# Fitting a minibinder to an ACT domain-containing protein

An exposed sheet of greasy side chains, bordered by charged loops, poses a chemical problem: a binder must cover the nonpolar surface while satisfying the polar groups around it. Here the surface belongs to an ACT domain-containing protein from Candidatus Bathyarchaeota archaeon, and the binder is a three-helix, 82-residue minibinder. All structures and outcomes are computed rather than measured, so real binding may differ.

Target: MNYLSNTKIIRETVERNGKVFSAFYLEFRNACVLFLSEGADSLGTLSVSIPKRTGMGGLTASSILLGDRNIVAAKLLAERLSDIVGKVALVSVFTRTADDMEASRTFLELMKKVVAKKEEKE

Starting binder: MFPLPLTEEQERNLRRKALEFAEESGDPTEDDLEGLALVFGVVYYVLALGNGGTEEEARRAFEEKREEFLEEFREERRRLRQ

Each step alters the template, meaning the best design so far, and only improvements are carried forward. Target residues are labelled as such; all others belong to the binder.

## Step 1: F2M, L38Y, L47K

Phe2, in the opening loop, rests on target Leu43, Gly44 and Leu66. In helix 2, Leu38 meets target Tyr3 and Phe28, and Leu47 meets target Leu43. Do these changes help, hurt or make no difference?

Prediction: They hurt, and the template stays.

Met2 shifts to target Phe35 and Asp41, Tyr38 keeps its partners, and Lys47 loses steady contact. Val42 and Val46 both leave target Phe35. A charge replacing Leu47 may disturb the nonpolar packing, though no change is tested alone.

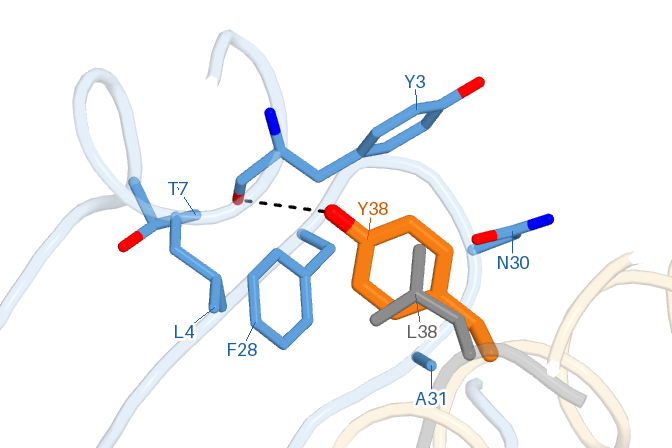
L38Y near target Tyr3 and Phe28, with the old side chain gray, the new one orange and target residues blue. Throughout, dashed lines are the polar contacts of just the one model drawn; the text counts only contacts that most of the models share.

## Step 2: V39A

Val39, in helix 2, presses against target Val33 and Leu90. Would V39A be expected to raise or lower binding relative to the template?

Prediction: Raise it, most likely by a large margin. V39A enters the template.

Ala39 touches only target Leu90, and Phe2 leaves target Leu43. Since contacts shrink, the likely explanation is fit: branched valine may crowd a spot where the helix lies close to the sheet.

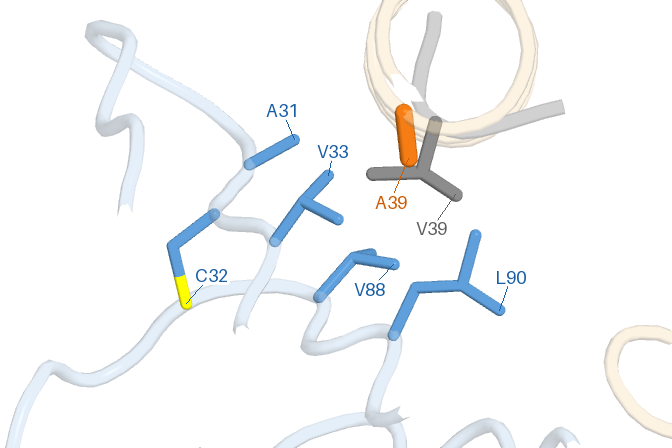
V39A beside target Val33 and Leu90.

## Step 3: P3F, N13K, K17N

Loop residue Pro3 touches target Leu43. In helix 1, Asn13 has no steady partner and Lys17 lies against target Leu65. Would you expect these changes to destabilize the complex?

Prediction: No, it is likely stabilized. All three are kept.

Phe3 spreads across target Phe35, Asp41, Ser42 and Leu43, while Met1 reaches target Phe24 and Asp41. Lys13 meets target Leu66, and Asn17 both touches target Leu65 and hydrogen-bonds to its backbone. Wider coverage and the new bond may each contribute.

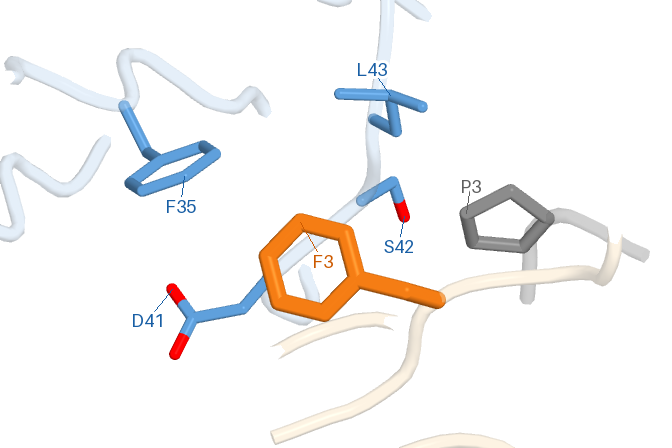
P3F with target Phe35, Asp41, Ser42 and Leu43.

## Step 4: D32E, F40I, Y44F

Along helix 2, Asp32 forms a salt bridge with target Arg53, Phe40 touches target Leu65, and Tyr44 makes no lasting contact. Is binding enhanced in this variant?

Prediction: Yes, enhanced. It becomes the template.

Glu32 keeps the bridge and reaches target Val88. Ile40 only grazes target Leu65 and Leu90, and Phe44 remains unengaged. Asp27 gains a backbone hydrogen bond to target Arg53, Val43 gains target Leu43 and Leu46, and Phe3 loses target Phe35. The longer acid and smaller residue 40 may together seat the helix better.

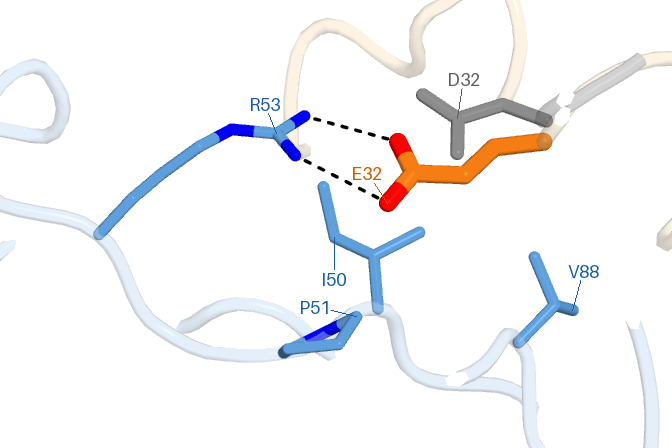
D32E near target Arg53 and Val88.

## Step 5: L36F

Leu36, in helix 2, sits on target Val48 and Val88. Does the L36F variant bind more tightly than the template?

Prediction: No, binding is essentially unchanged. Leucine stays.

Phe36 keeps target Val48 but trades target Val88 for target Leu65, while Val43 loses target Leu90. The ring seems to redistribute packing without improving it.

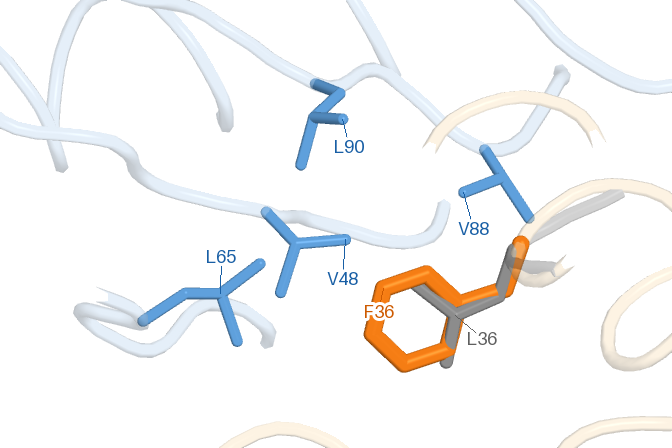
L36F among target Val48, Leu65, Val88 and Leu90.

## Step 6: Q10N, K13A, L14I

In helix 1, Gln10 contacts target Leu66, Leu14 contacts target Leu65, and Lys13 now only brushes both. Are these changes helpful, harmful or neutral?

Prediction: Neutral, so none is kept.

Asn10 and Ile14 lie against target Leu66, and Ala13 remains marginal. Ile40 gains target Leu65, but Phe3 and Leu6 lose contacts, perhaps cancelling that gain.

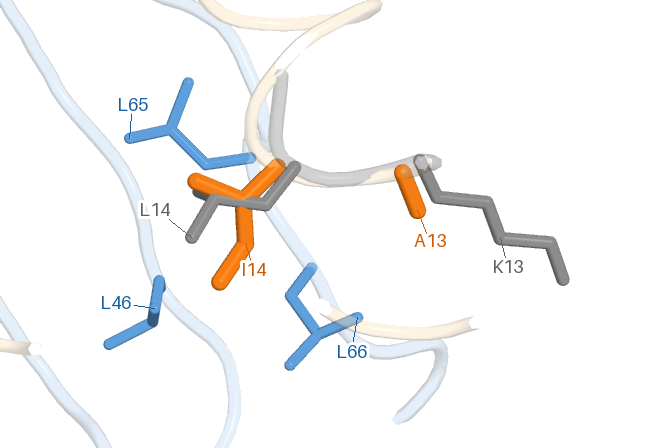
L14I and K13A near target Leu65 and Leu66.

## Step 7: F2N, D27V, L36F

Phe2 skims target Asp41, Ser42 and Leu43. Loop residue Asp27 bonds through its backbone to target Arg53, and Leu36 covers target Val48 and Val88. Should binding rise or fall?

Prediction: Neither, most likely. The template stands.

Asn2 forms a backbone-to-backbone hydrogen bond with target Asp41, and Val27 preserves its bond, which needs no particular side chain. Phe36 adds target Leu65 and Phe3 regains target Phe35, but lost packing at Val43 and Leu47 may offset this.

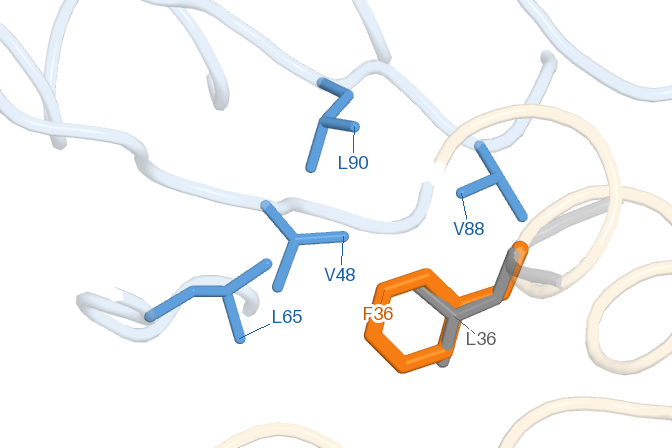
L36F beside target Val48, Leu65 and Val88.

## Step 8: V46Y, R66F, E67I

Val46, in helix 2, touches target Phe35. In helix 3, Arg66 leans on target Tyr3, while Glu67 has no steady partner. Would these changes destabilize the complex?

Prediction: No, stability likely stays the same, as does the template.

Tyr46 extends over target Phe24, Leu26 and Phe35, Phe66 keeps target Tyr3, and Ile67 stays unengaged. Leu36 loses target Val88. There appears to be room for a ring at position 46, without evident reward.

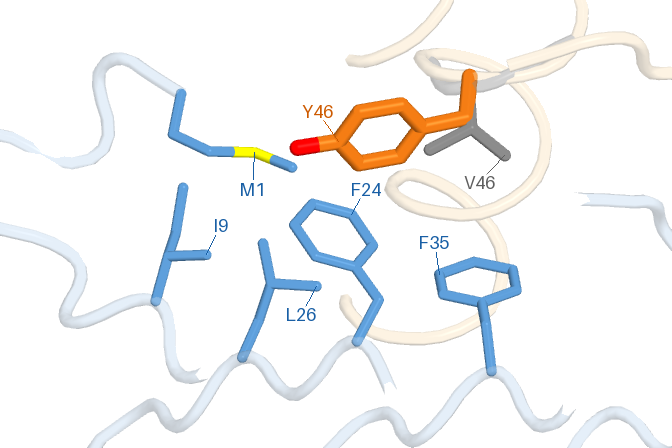
V46Y with target Phe24, Leu26 and Phe35.

## Step 9: E63K, R66K, E67I

In helix 3, Glu63 grazes target Met1 and Tyr3, Arg66 rests on target Tyr3, and Glu67 lacks a partner. Do these changes enhance binding?

Prediction: No, it is essentially unaltered. They are dropped.

Lys63 and Ile67 make no steady contact. Lys66 only brushes target Tyr3, which Leu38 also lets go, and Leu36 loses target Val88. These contacts seem to have some slack.

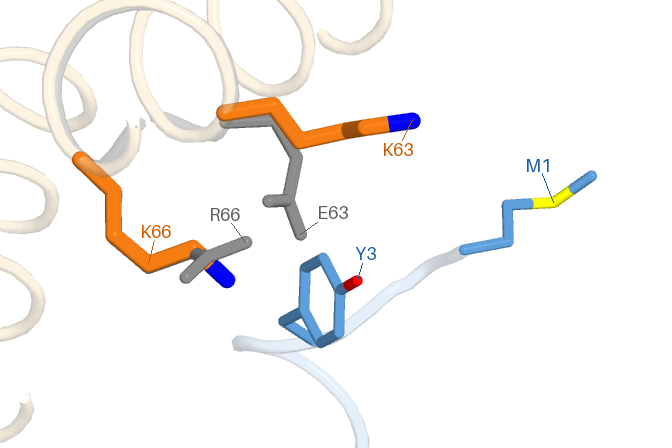
R66K and E63K near target Met1 and Tyr3.

## Step 10: D31L, E34K, A39S

In helix 2, Asp31 forms a salt bridge with target Arg29 and hydrogen-bonds to target Asn30, while Glu34 skims both. Ala39 touches target Leu90. Does this variant bind more tightly?

Prediction: No, binding is about the same. The template remains.

Leu31 loses the bridge but rests on target Asn30 and keeps the backbone bond; Lys34 grazes that same residue. Ser39 still meets target Leu90, while Leu36 loses target Val88. The bridge looks dispensable, and serine is probably small enough to fit.

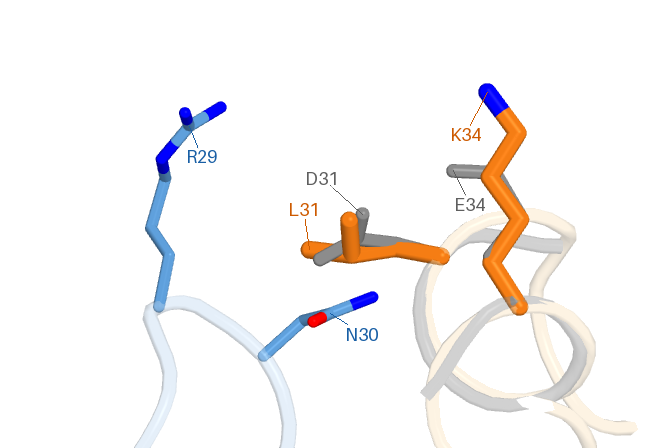
D31L and E34K beside target Arg29 and Asn30.

## Step 11: K13T, V42I, F62I

Lys13 brushes target Leu65 and Leu66. Val42, in helix 2, nestles among target Leu26, Phe28, Val33 and Phe35, and Phe62, in helix 3, covers target Tyr3 and Leu4. How would you rate these changes: helpful, harmful or neutral?

Prediction: Neutral. None carries forward.

Both isoleucines retain the old partners, plausibly because the positions stay nonpolar. Thr13 meets target Leu66, and Glu63 and Arg66 hydrogen-bond to target Tyr3. Such bonds may merely replace bonds to water.

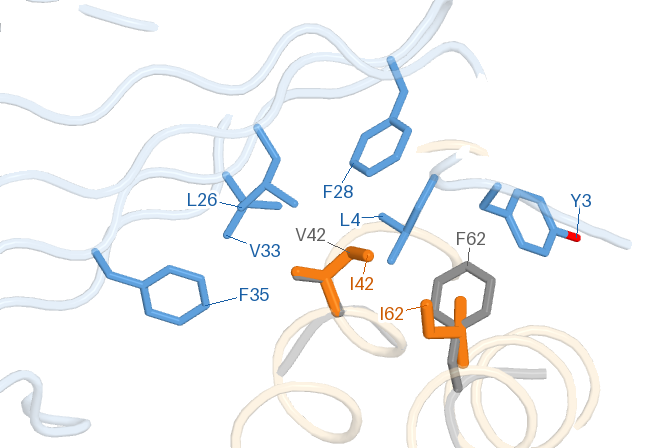
V42I and F62I with target Tyr3, Leu4, Leu26, Phe28, Val33 and Phe35.

## Step 12: L14N, N17D, E63K

Leu14 and Asn17 both lie against target Leu65, with Asn17 bonding to its backbone. Glu63 grazes target Met1 and Tyr3. Would these changes raise or lower binding?

Prediction: Lower it, most likely by a lot. They are discarded.

Asn14 scarcely reaches target Leu65, Asp17 touches it without the hydrogen bond, and Lys63 is unengaged. Leu6 loses target Leu66, and backbone bonding to target Arg53 shifts from Gly26 and Asp27 to Ser25. E63K is tolerated in step 9, so helix 1 is the likelier cause: asparagine covers leucine poorly, and a charged aspartate side chain cannot donate a hydrogen bond.

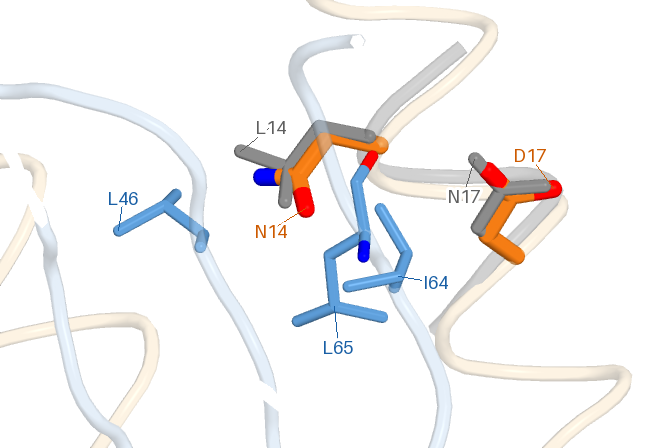
N17D and L14N near target Leu46, Ile64 and Leu65.

## Step 13: F2Y, F21Y, F62I

Phe21, in helix 1, lies across target Val48, Ser49, Ile50, Ser62 and Ser63. Phe2 skims the loop around target Asp41, and Phe62 covers target Tyr3 and Leu4. Would you expect a less stable complex?

Prediction: No, stability is likely unchanged. The template is retained.

Tyr21 keeps the ring's contacts and hydrogen-bonds to the backbone of target Ile50 and Ala61. Tyr2 makes a backbone bond with target Asp41, Ile62 holds its partners, and Arg66 bonds to target Tyr3. Stripping water from these polar groups may cost what the bonds return.

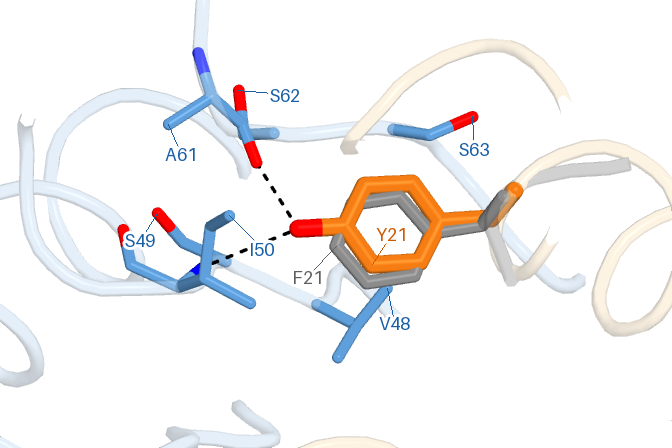
F21Y over target Val48, Ile50, Ala61 and Ser63.

## Step 14: M1I, D27K, F62M

The binder's Met1 touches target Asp41, Asp27 bonds to target Arg53, and Phe62 covers target Tyr3 and Leu4. Is binding enhanced by these changes?

Prediction: No, essentially unaltered. They are set aside.

Ile1 makes a backbone hydrogen bond to target Asp41, Lys27 disengages, and Met62 keeps only target Leu4. Phe3 and Leu36 also lose packing. The contacts do not explain why these losses cost so little.

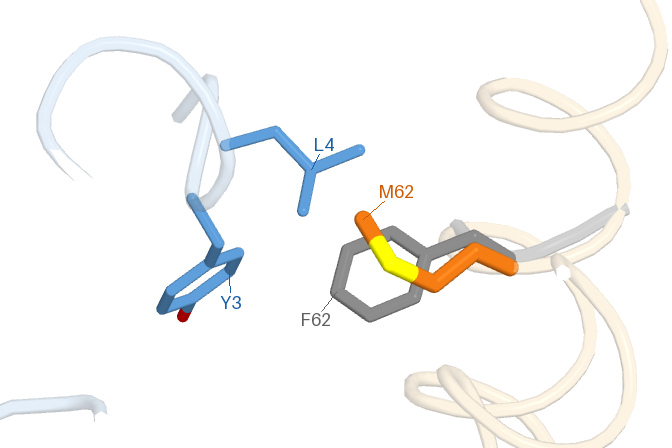
F62M beside target Tyr3 and Leu4.

## Step 15: E32Q, L38I, V43W

In helix 2, Glu32 engages target Arg53 and Val88, Leu38 meets target Tyr3 and Phe28, and Val43 touches target Leu43, Leu46 and Leu90. Does this variant bind more tightly than the template?

Prediction: No, about equally. It is not adopted.

Gln32 loses the salt bridge but keeps its packing, and Ile38 retains its partners. Trp43 exchanges target Leu90 for target Leu66, which Leu6 and Gln10 release. The large ring may simply take over surface already covered.

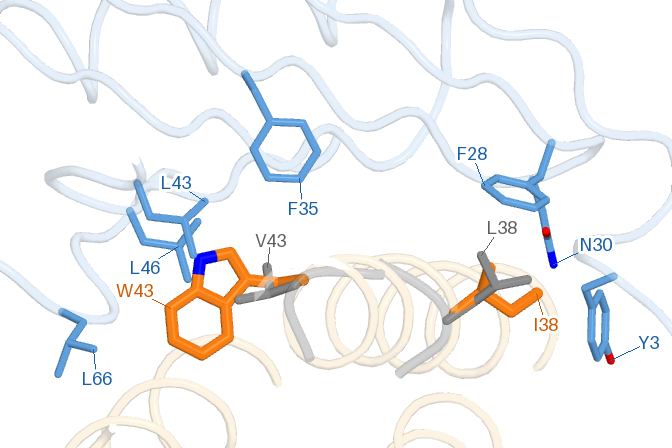
V43W and L38I with target Tyr3, Phe28, Leu43, Leu46 and Leu66.

## Step 16: M1N, D27S, L36V

Met1 rests on target Asp41, Asp27 bonds to target Arg53, and Leu36 sits on target Val48 and Val88. Do these changes help, hurt or neither?

Prediction: Neither. The template stays.

Asn1 only grazes target Asp41, while Ser27 and Val36 preserve the old contacts and Ile40 gains target Leu65. Position 36 seems to accept nonpolar side chains of several sizes.

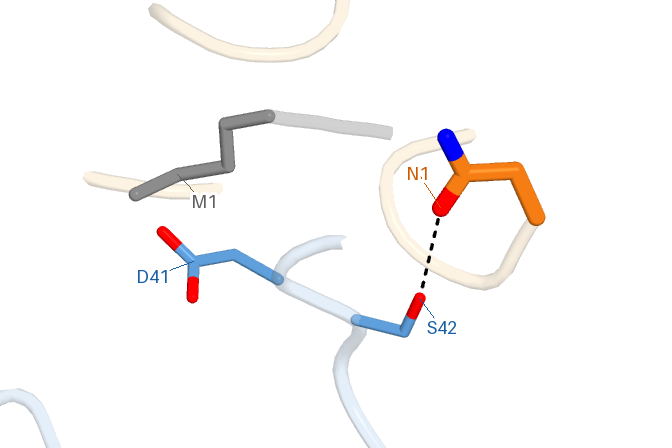
M1N near target Asp41 and Ser42, with the old binder overlaid on the new pose.

## Step 17: L6Y, F21L, I40F

Loop residue Leu6 touches target Leu66, Phe21 spans the strands around target Val48 and Ser63, and Ile40 brushes target Leu65 and Leu90. Should binding go up or down?

Prediction: Down, most likely steeply. The changes are dropped.

Tyr6 keeps its partner, Leu21 trades target Ser49 for target Ala61, and Phe40 presses on target Leu65 and Leu90. Gly26 loses its bond to target Arg53, and Phe3 and Glu32 lose some packing. Removing the flat ring at 21 or restoring bulk at 40 could be responsible, though Tyr6 cannot be excluded.

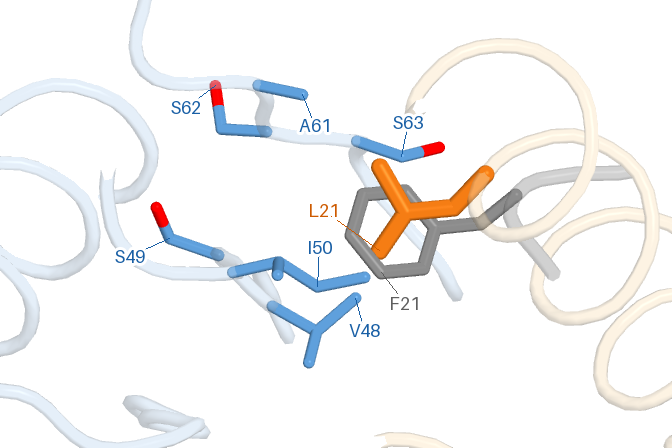
F21L over target Val48, Ser49, Ile50, Ala61, Ser62 and Ser63.

## Step 18: M1L, L36F, E67A

Met1 contacts target Asp41, Leu36 contacts target Val48 and Val88, and Glu67 has no steady partner. Would these changes destabilize the complex?

Prediction: No, stability likely stays level. The template holds.

Leu1 skims target Asp41 and Ala67 remains unengaged. As in step 5, Phe36 meets target Val48 and Leu65 while Val43 loses target Leu90, again suggesting an even trade.

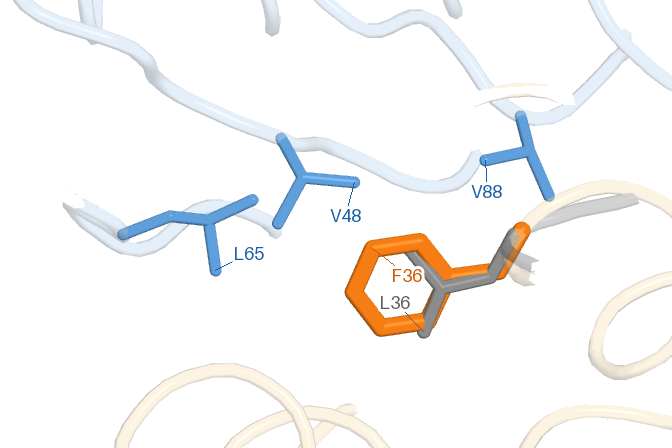
L36F near target Val48, Leu65 and Val88.

## The resulting design

The best design comes from step 4 and carries P3F, N13K, K17N, D32E, V39A, F40I and Y44F. It is predicted to bind far better than the starting binder.

Final binder: MFFLPLTEEQERKLRRNALEFAEESGDPTEDELEGLALAIGVVFYVLALGNGGTEEEARRAFEEKREEFLEEFREERRRLRQ

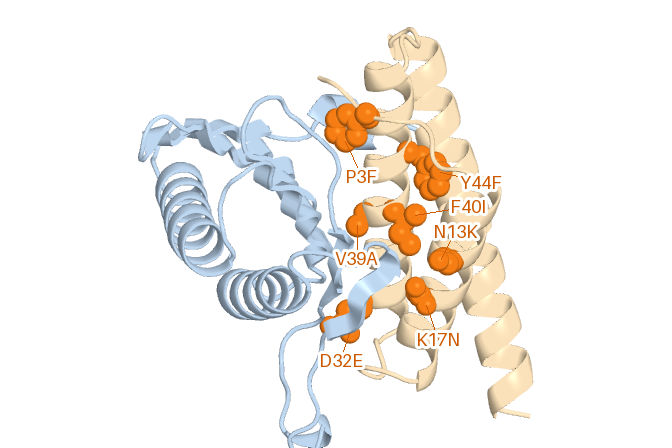
The final complex, with the target pale blue, the binder pale orange and side chains that differ from the start as orange spheres.

## What this target wants

The predictions favor a nonpolar face on helix 2, lying close to the sheet. The clearest lesson is a small residue at position 39, opposite target Leu90: alanine alone brings a large predicted gain over valine, and serine appears tolerated. Positions 36, 38, 42, 43, 46 and 47 supply the surrounding hydrophobic contact, where extra bulk shows no benefit.

On helix 1, the predictions favor a nonpolar residue at 14 and asparagine at 17 beside target Leu65, with an aromatic ring at 21 over target Val48 and Ile50. Phe3, Lys13, Glu32 and Ile40 also belong to favored designs. All of these preferences are inferred from grouped changes. The salt bridges at 31 and 32, the chain's first residue and the tested helix 3 positions look more forgiving.

Avoid valine at 39. Be wary, too, of features of the variants predicted to bind worse: a polar residue at 14 with an acid at 17, leucine at 21 with phenylalanine at 40, and tyrosine at 38 with lysine at 47.